User: What is the target, and where does the binder sit on it? These are the sequences.

Target: MVPGEDNHRAEALEPDLSEAGFRQLAEFRHRIRQFLRFSEEAARSKGIEPHQHQLLLALKGLPKGTRPTVTALSQQLCIRHHSTVELVNRLVDQGAIRRRPGDHDHREVLVELTAHGETLLHRLSVLHREELRVSGPALSKSLWAVVHHSGRGSRRPA

Starting binder: MDEEIRELYEELVDIAEEARRILEAAADDPDGDLMWVEFWRLWWRLTRVWSRFMREIEEARRRRRRRRRR

Modelled complex:
């Protein structure tokens, strides 16, 4: 805690300031990844592939001002545009989403959830909520540890 | 550089704080559709910020290696 250029920068800007914080962030990310594994199994239990479920979630989670283009979805899913088109095709075939042309550029494809897609997401949300109810408190405690190590809950005496 | 790493770290902490709030609210309320949507948005944000954070750290390590001799 000595104020010096190297010590100050190491504490604030170097990975080593964050070495315990790094481990807490990595543990947080690991716990989220475990939850995502559950999510993949849940999607398959409802007859859709995990990437299809993720596309439905991306649609549901878009801010109201965000246009639901294939490009926007591919960016959120971090996959290629072509792969996103394939996911859209399969979900349209299943009746979970539909396409419409864009208002300003008719070559732009906008994607919307159908009532069936909303129902499917709701069923999956119930499964996810039940899992979070069981495992969520422990996950929340690990997240709180991250916040405390960032200095927001520092143990320094006042 | 170092400012960018610090900013990304602080954003990761903000994400963790938000995740805790969402998970606690989800445990108390059966209004699950909205909570799941917010959780997905949080996961997307975490993934992007984490990837950038690790890249910046690796690049900073490379620059130190080049400037250092032996």

Reply: The target is a winged helix-turn-helix transcriptional regulator from Acidobacteriaceae. Its site is mostly helical, with hydrophobic residues such as Phe22, Leu25, Phe28, Ile32, Phe35, Leu57 and Leu143, and charged ones including Lys60, Arg129 and Arg152. The 70-residue minibinder lays two helices against it. All structures and binding effects here come from computation, not measurement. Each design is compared with its parent, the best design so far.

User: W44Q replaces binder Trp44, which rests against target Gln76 from the second helix. Does the binder become less sticky?

Reply: No, it is predicted to be about equally sticky, and the parent stays. Gln44 finds no lasting contact, and the pose shifts, rearranging contacts along the first helix. The tryptophan seems dispensable.

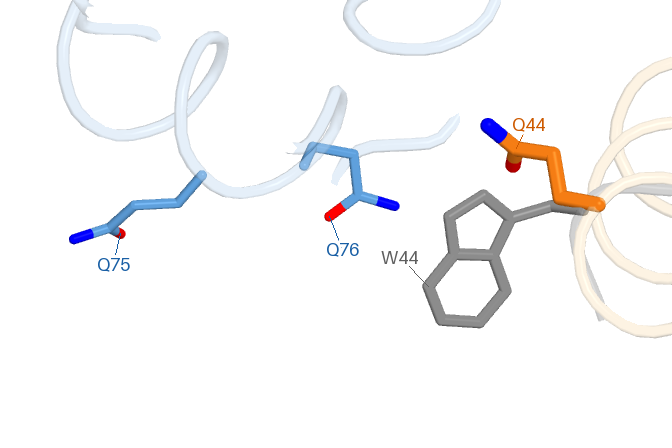
W44Q near target Gln75 and Gln76, with the old side chain gray, the new one orange and target residues blue. Only one of the repeated predictions is pictured each time, with dashes for its possible hydrogen bonds; some don't hold up in repeat predictions, and the text doesn't count them.

User: Binder Leu12, in the first helix, touches target Leu25, and Val37, in the second, touches target Lys60 and Gly61. If built, would a design with L12D and V37D beat the parent at binding?

Reply: Probably not; it is predicted to fall short and is dropped. No reliable pose emerges, so its contacts are unknown. Burying charges where hydrophobic side chains sat is a plausible cost, though either substitution could be responsible.

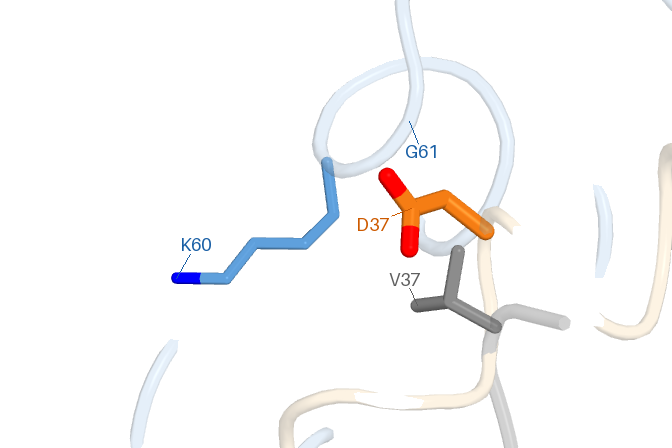
V37D with target Lys60 and Gly61.

User: Could D31N with V37L weaken the interaction? Asp31, in the binder's connecting loop, grazes target Arg129, and Val37 still meets target Lys60 and Gly61.

Reply: Unlikely; the pair is predicted to strengthen it, and this becomes the parent. Asn31 has no stable partner, while Leu37 reaches target Leu57 and Ala58. The longer side chain may suit that hydrophobic patch, but its effect is not isolated.

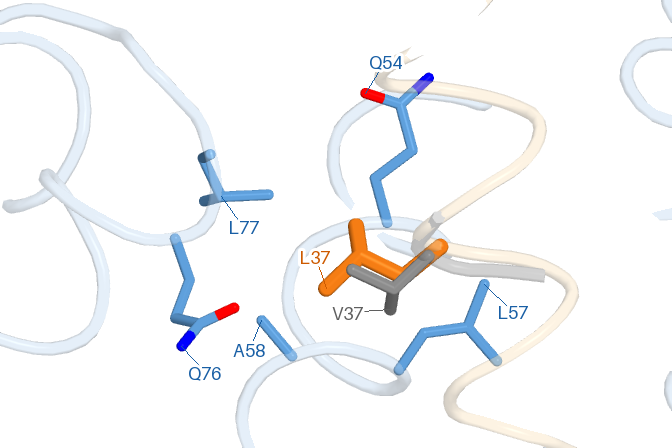
V37L near target Leu57 and Ala58, with the old binder laid onto the new pose.

User: Binder Asp2, near the chain's start, brushes target Leu13, and first-helix Leu23 contacts target Leu132 and Leu139. With D2L and L23F, is the binder less sticky?

Reply: No, predicted binding is about the same, so neither is kept. Leu2 only skims target Ala10 and Leu13. Phe23 retains the leucine's partners and adds target Ile32 and Phe35, apparently without net benefit.

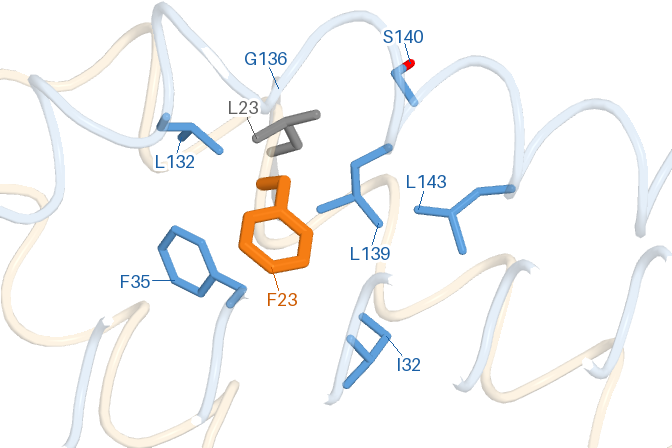
L23F among target Ile32, Phe35, Leu132 and Leu139.

User: In the binder's second helix, Asp33 lightly touches target Leu57, Lys60, Leu121 and Ser125, while Phe39 lies against target Phe35. Would D33E with F39M outdo the parent?

Reply: Most likely, yes, by a large predicted margin, and both carry forward. Glu33 settles against target Leu57, while Met39 only grazes target Ile32 and Leu36. Binder Leu42 gains contact with target Ile32, and binder Trp43 with target Arg29. Longer reach at 33 or flexibility at 39 may help seat the helix.

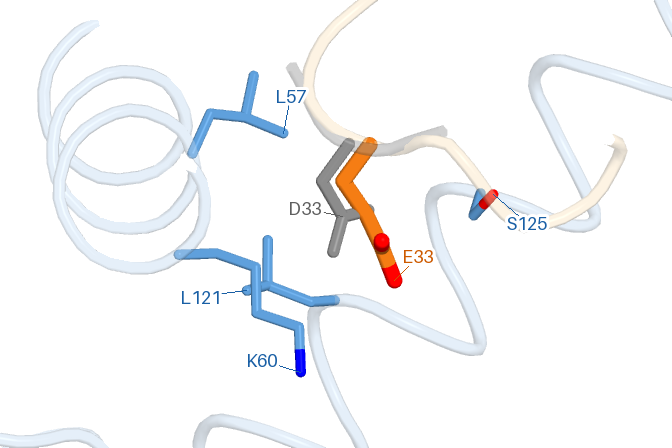
D33E with target Leu57, Lys60, Leu121 and Ser125.

User: Could L12I with F53I weaken binding? Binder Leu12 meets target Leu25, and second-helix Phe53 meets target Leu17, Phe22 and Leu25.

Reply: Yes, the predicted weakening is large, and the parent stays. The binder cannot be placed with confidence. Both substitutions remain hydrophobic, so shape may matter: isoleucine branches near the backbone and cannot copy leucine's fit or an aromatic ring's breadth.

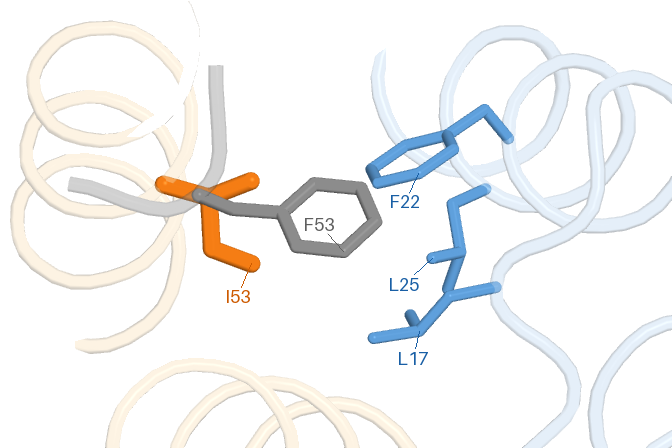
F53I with target Leu17, Phe22 and Leu25.

User: In the binder's first helix, Glu17 touches target Val147 and forms a salt bridge with target Arg152, while Ala19 touches target Leu143. Do E17D and A19T make it less sticky?

Reply: Yes, less sticky in the prediction, so both are discarded. Asp17 and Thr19 keep the hydrophobic neighbors, but target Arg152 loses its salt bridges to binder positions 17 and 10. Aspartate may be too short despite having the same charge.

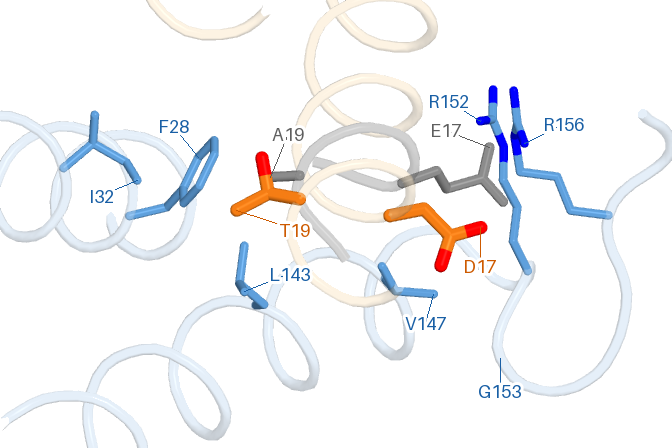
E17D and A19T near target Leu143, Val147 and Arg152.

User: Binder Pro30, in the loop, makes a backbone hydrogen bond to target Arg129. Second-helix Trp36 contacts target Phe35, Leu57, His128, Arg129 and Leu132. Would P30Y with W36Y beat the parent?

Reply: Probably not; it is expected to fall far short and is set aside. Tyr30 merely brushes target Arg129, without the hydrogen bond, and Tyr36 keeps only target Leu57 and His128. The smaller ring probably fills this space less well, though the loop change may also cost.

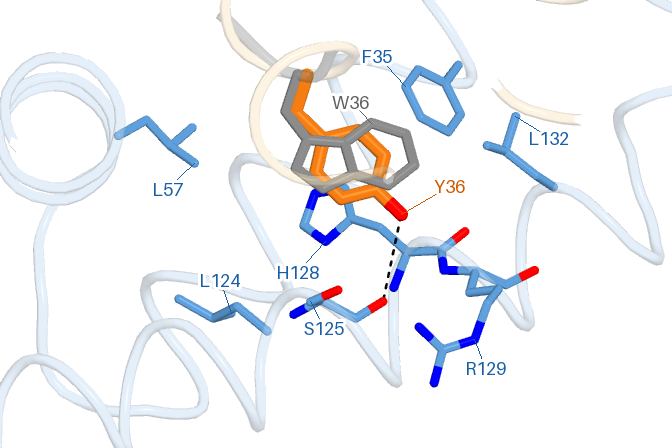
W36Y among target Phe35, Leu57, His128 and Leu132.

User: Binder Trp43, in the second helix, lies across target Arg29, Ile32, Arg33 and Leu36. Could W43G weaken the interaction?

Reply: Unlikely; modelled binding strengthens, making this the parent. Gly43 hardly reaches target Ile32 and Leu36. Elsewhere, the backbone of binder Gly32 hydrogen-bonds to target Arg129, binder Trp36 hydrogen-bonds to target Ser125, and binder Met39 meets target Phe35. Glycine usually destabilizes helices, but removing the bulky ring may let other residues settle closer.

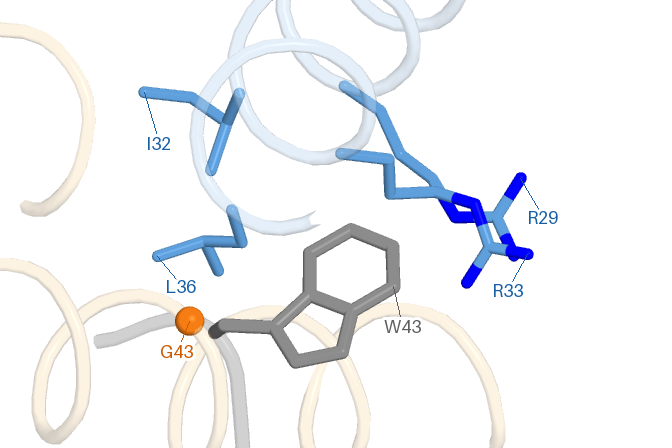
W43G with target Arg29, Ile32, Arg33 and Leu36.

User: Binder Glu33 now forms a salt bridge with target Lys60, touches target Leu121 and hydrogen-bonds to the backbone of target His122, though the target's like-charged Glu118 is close. Binder Leu37 contacts target Leu57 and Ala58. Do E33H and L37A reduce stickiness?

Reply: Yes, predicted stickiness drops, and the parent stands. His33 stays against target Lys60 and Leu121 and hydrogen-bonds to target Ser125, but lacks the salt bridge. Ala37 reaches only target Leu57. Lost charge pairing, lost hydrophobic bulk or both could explain it.

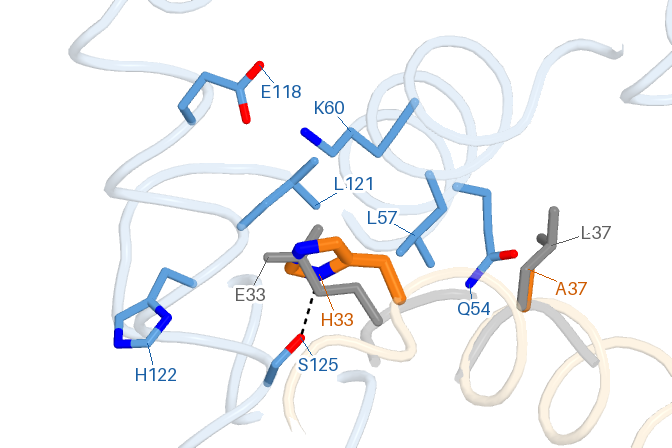
E33H and L37A near target Leu57, Lys60 and Ser125.

User: Binder Ala16, in the first helix, sits against target Phe28 and Val146, and Glu17 touches target Val147 and pairs with target Arg152. If built, would A16T with E17D bind better than the parent?

Reply: Probably not; it is predicted to bind far worse and is not kept. Thr16 adds target Leu143, but Asp17 loses the salt bridge and scarcely meets target Val147. Binder Ile15 also leaves target Phe28. Threonine may crowd a tight spot, compounding the shorter acid.

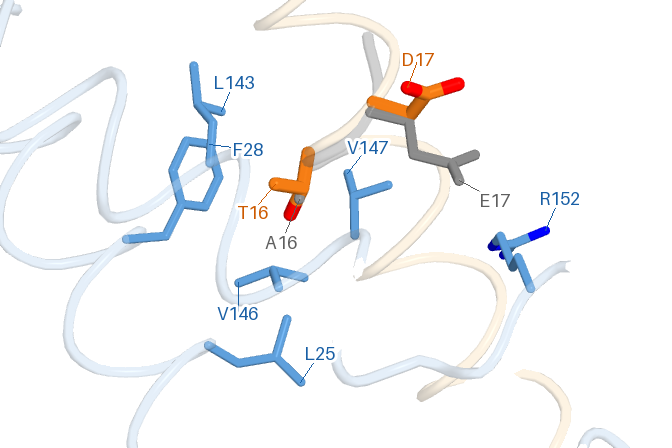
A16T and E17D near target Phe28, Val146, Val147 and Arg152.

User: Could E17A with L37R weaken binding? Binder Glu17 has those same partners, and Leu37 lies on target Leu57 and Ala58.

Reply: Yes, a large loss is predicted, so the parent remains. Ala17 cannot form the salt bridge and only skims target Val147. Arg37 keeps the leucine's partners and hydrogen-bonds to target Gln76, but its charge may be poorly suited to this hydrophobic patch.

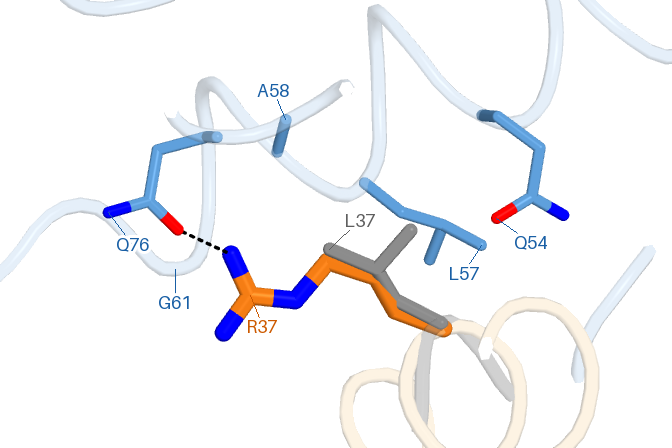
L37R with target Leu57, Ala58 and Gln76.

User: Binder Ala16 faces target Phe28 and Val146. Second-helix Trp40 contacts target Leu36, Glu40 and Gln54 and hydrogen-bonds to target Ser39. With A16Y and W40H, is the binder less sticky?

Reply: Yes, much less sticky by prediction, and both are dropped. Tyr16 adds target Leu25, including a bond to its backbone, and target Leu143. His40 hydrogen-bonds to target Ser39 and Gln54 but covers less of the site. Binder Tyr9 loses target Leu17 and Ser150, suggesting that bulk at 16 displaces the first helix.

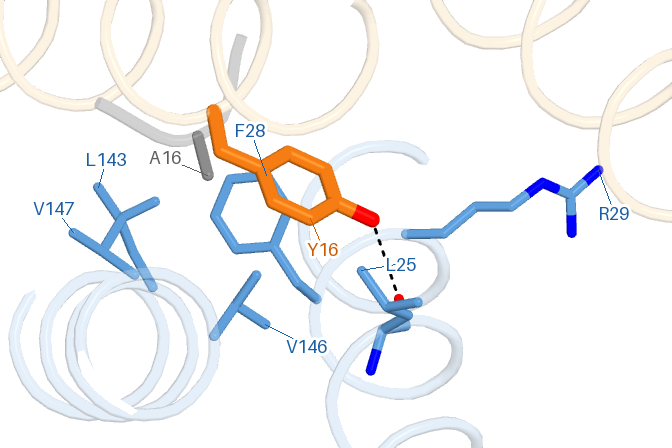
A16Y among target Leu25, Phe28, Leu143 and Val146.

User: In the binder's first helix, Arg20 just reaches target Leu143, and Asp28 has no regular partner. Would R20L with D28A beat the parent?

Reply: Most likely, yes; predicted binding improves, and this is the new parent. Leu20 rests on target Leu143 and Trp144, while Ala28 makes no lasting contact. Binder Leu23 also gains target Ser140. Leucine plausibly suits this hydrophobic surface better than arginine, though alanine could help by favoring the helix.

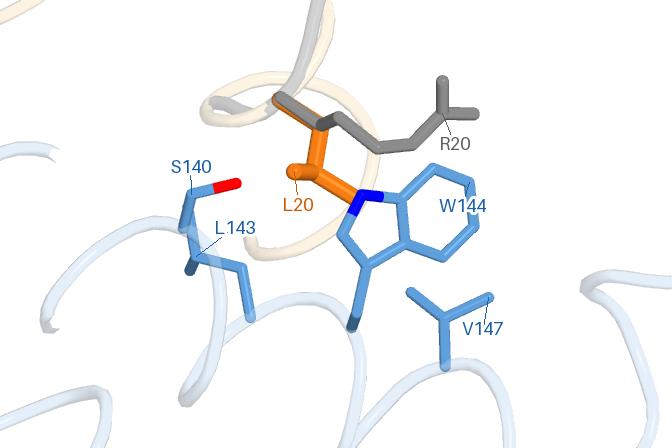
R20L near target Leu143 and Trp144.

User: Could A19M with E33V weaken the interaction? Binder Ala19 touches target Leu143, and Glu33 meets target Leu121 and Ser125 while pairing with target Lys60.

Reply: Yes, it is expected to weaken, so neither is adopted. Met19 adds target Phe28 and Ile32, and Val33 touches target Leu57 and Lys60 without a salt bridge. Binder Ala26 and Asp29 lose their backbone hydrogen bonds to target Arg129. These polar losses may outweigh the added hydrophobic contact.

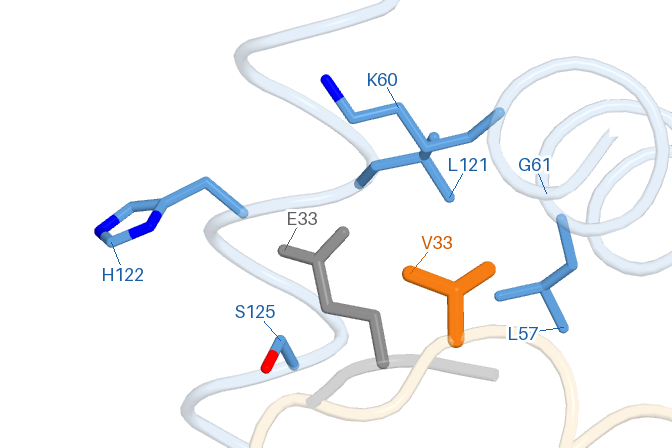
E33V near target Leu57, Lys60 and Leu121.

User: Now E33V, removing that same glutamate, comes with W50Q. Binder Trp50, in the second helix, spans target Phe22, Leu25, Ala26 and Arg29. Does stickiness fall?

Reply: Yes, predicted stickiness falls sharply, and the parent is retained. Val33 again meets target Leu57 and Lys60, while Gln50 keeps only target Arg29. The steeper drop suggests that the tryptophan's broad hydrophobic face matters, although W50Q is not examined alone.

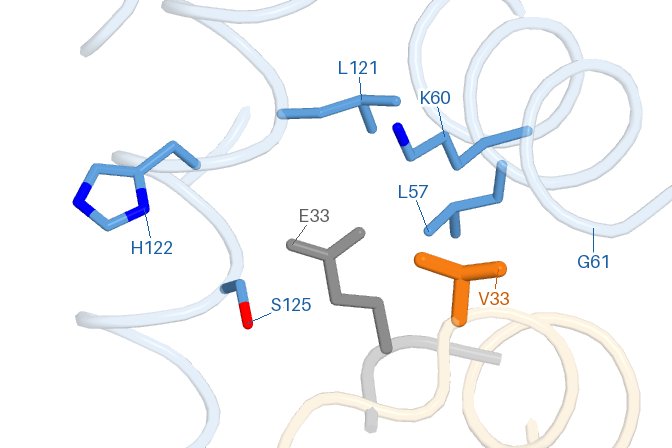
E33V with target Leu57, Lys60, His122 and Ser125.

User: Near the end of the binder's second helix, Arg64 grazes target Glu14 and Pro15, and Arg68 has no stable contact. Would R64A with R68K bind better than the parent?

Reply: Probably not; they are predicted to be about even, and the parent stays. Ala64 has no steady partner, and Lys68 touches target Glu5. This end seems peripheral to the interface.

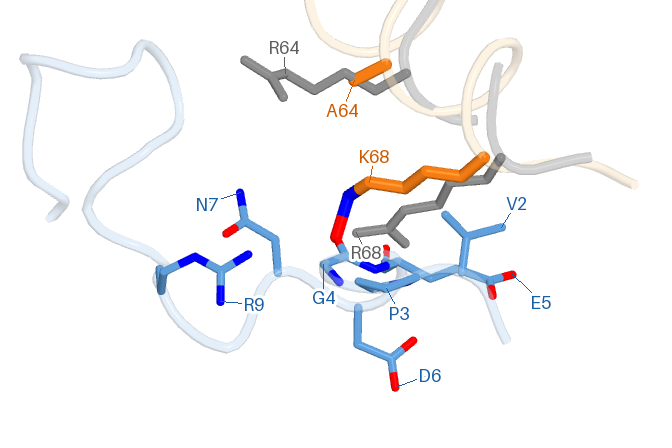
R64A and R68K with target residues including Glu5, Asp6 and Arg9.

User: Which design comes out best overall?

Reply: The one carrying R20L, D28A, D31N, D33E, V37L, F39M and W43G. It is predicted to bind far better than the starting binder, with a confidently modelled interface.

Final binder: MDEEIRELYEELVDIAEEALRILEAAAADPNGELMWLEMWRLGWRLTRVWSRFMREIEEARRRRRRRRRR

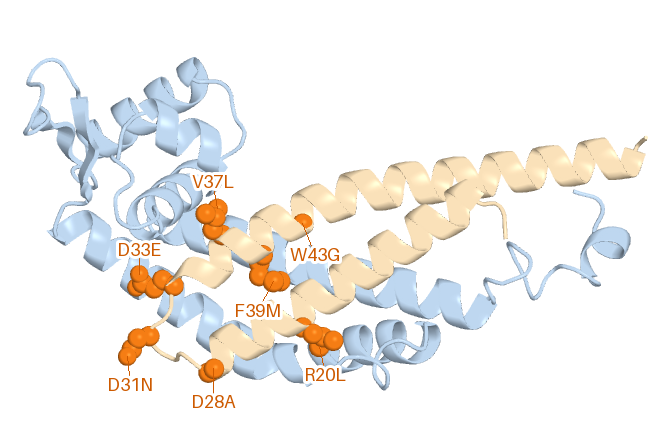
The final complex, with the target pale blue, the binder pale orange and side chains that differ from the start as orange spheres.

User: What does this target want from a binder?

Reply: The predictions favor fitted hydrophobic contacts supported by polar anchors, though paired substitutions leave most individual roles inferred. On the binder's second helix, they favor large aromatics: Trp36 by target Phe35 and His128, Trp40 by target Leu36 and Ser39, and Trp50 and Phe53 over target Phe22 and Leu25. Leucine suits binder positions 12, 20 and 37, facing target Leu25, Trp144 and Leu57 respectively. Small residues are favored too, with alanine at 16 and 19 and glycine over tryptophan at 43.

The favored anchors are binder Glu17 with target Arg152, binder Glu33 with target Lys60, and the binder's loop backbone with target Arg129. The predictions argue against shortening or neutralizing those glutamates, putting charge at 12 or 37, enlarging 16 or 19, and shrinking the aromatics at 36, 40, 50 and 53.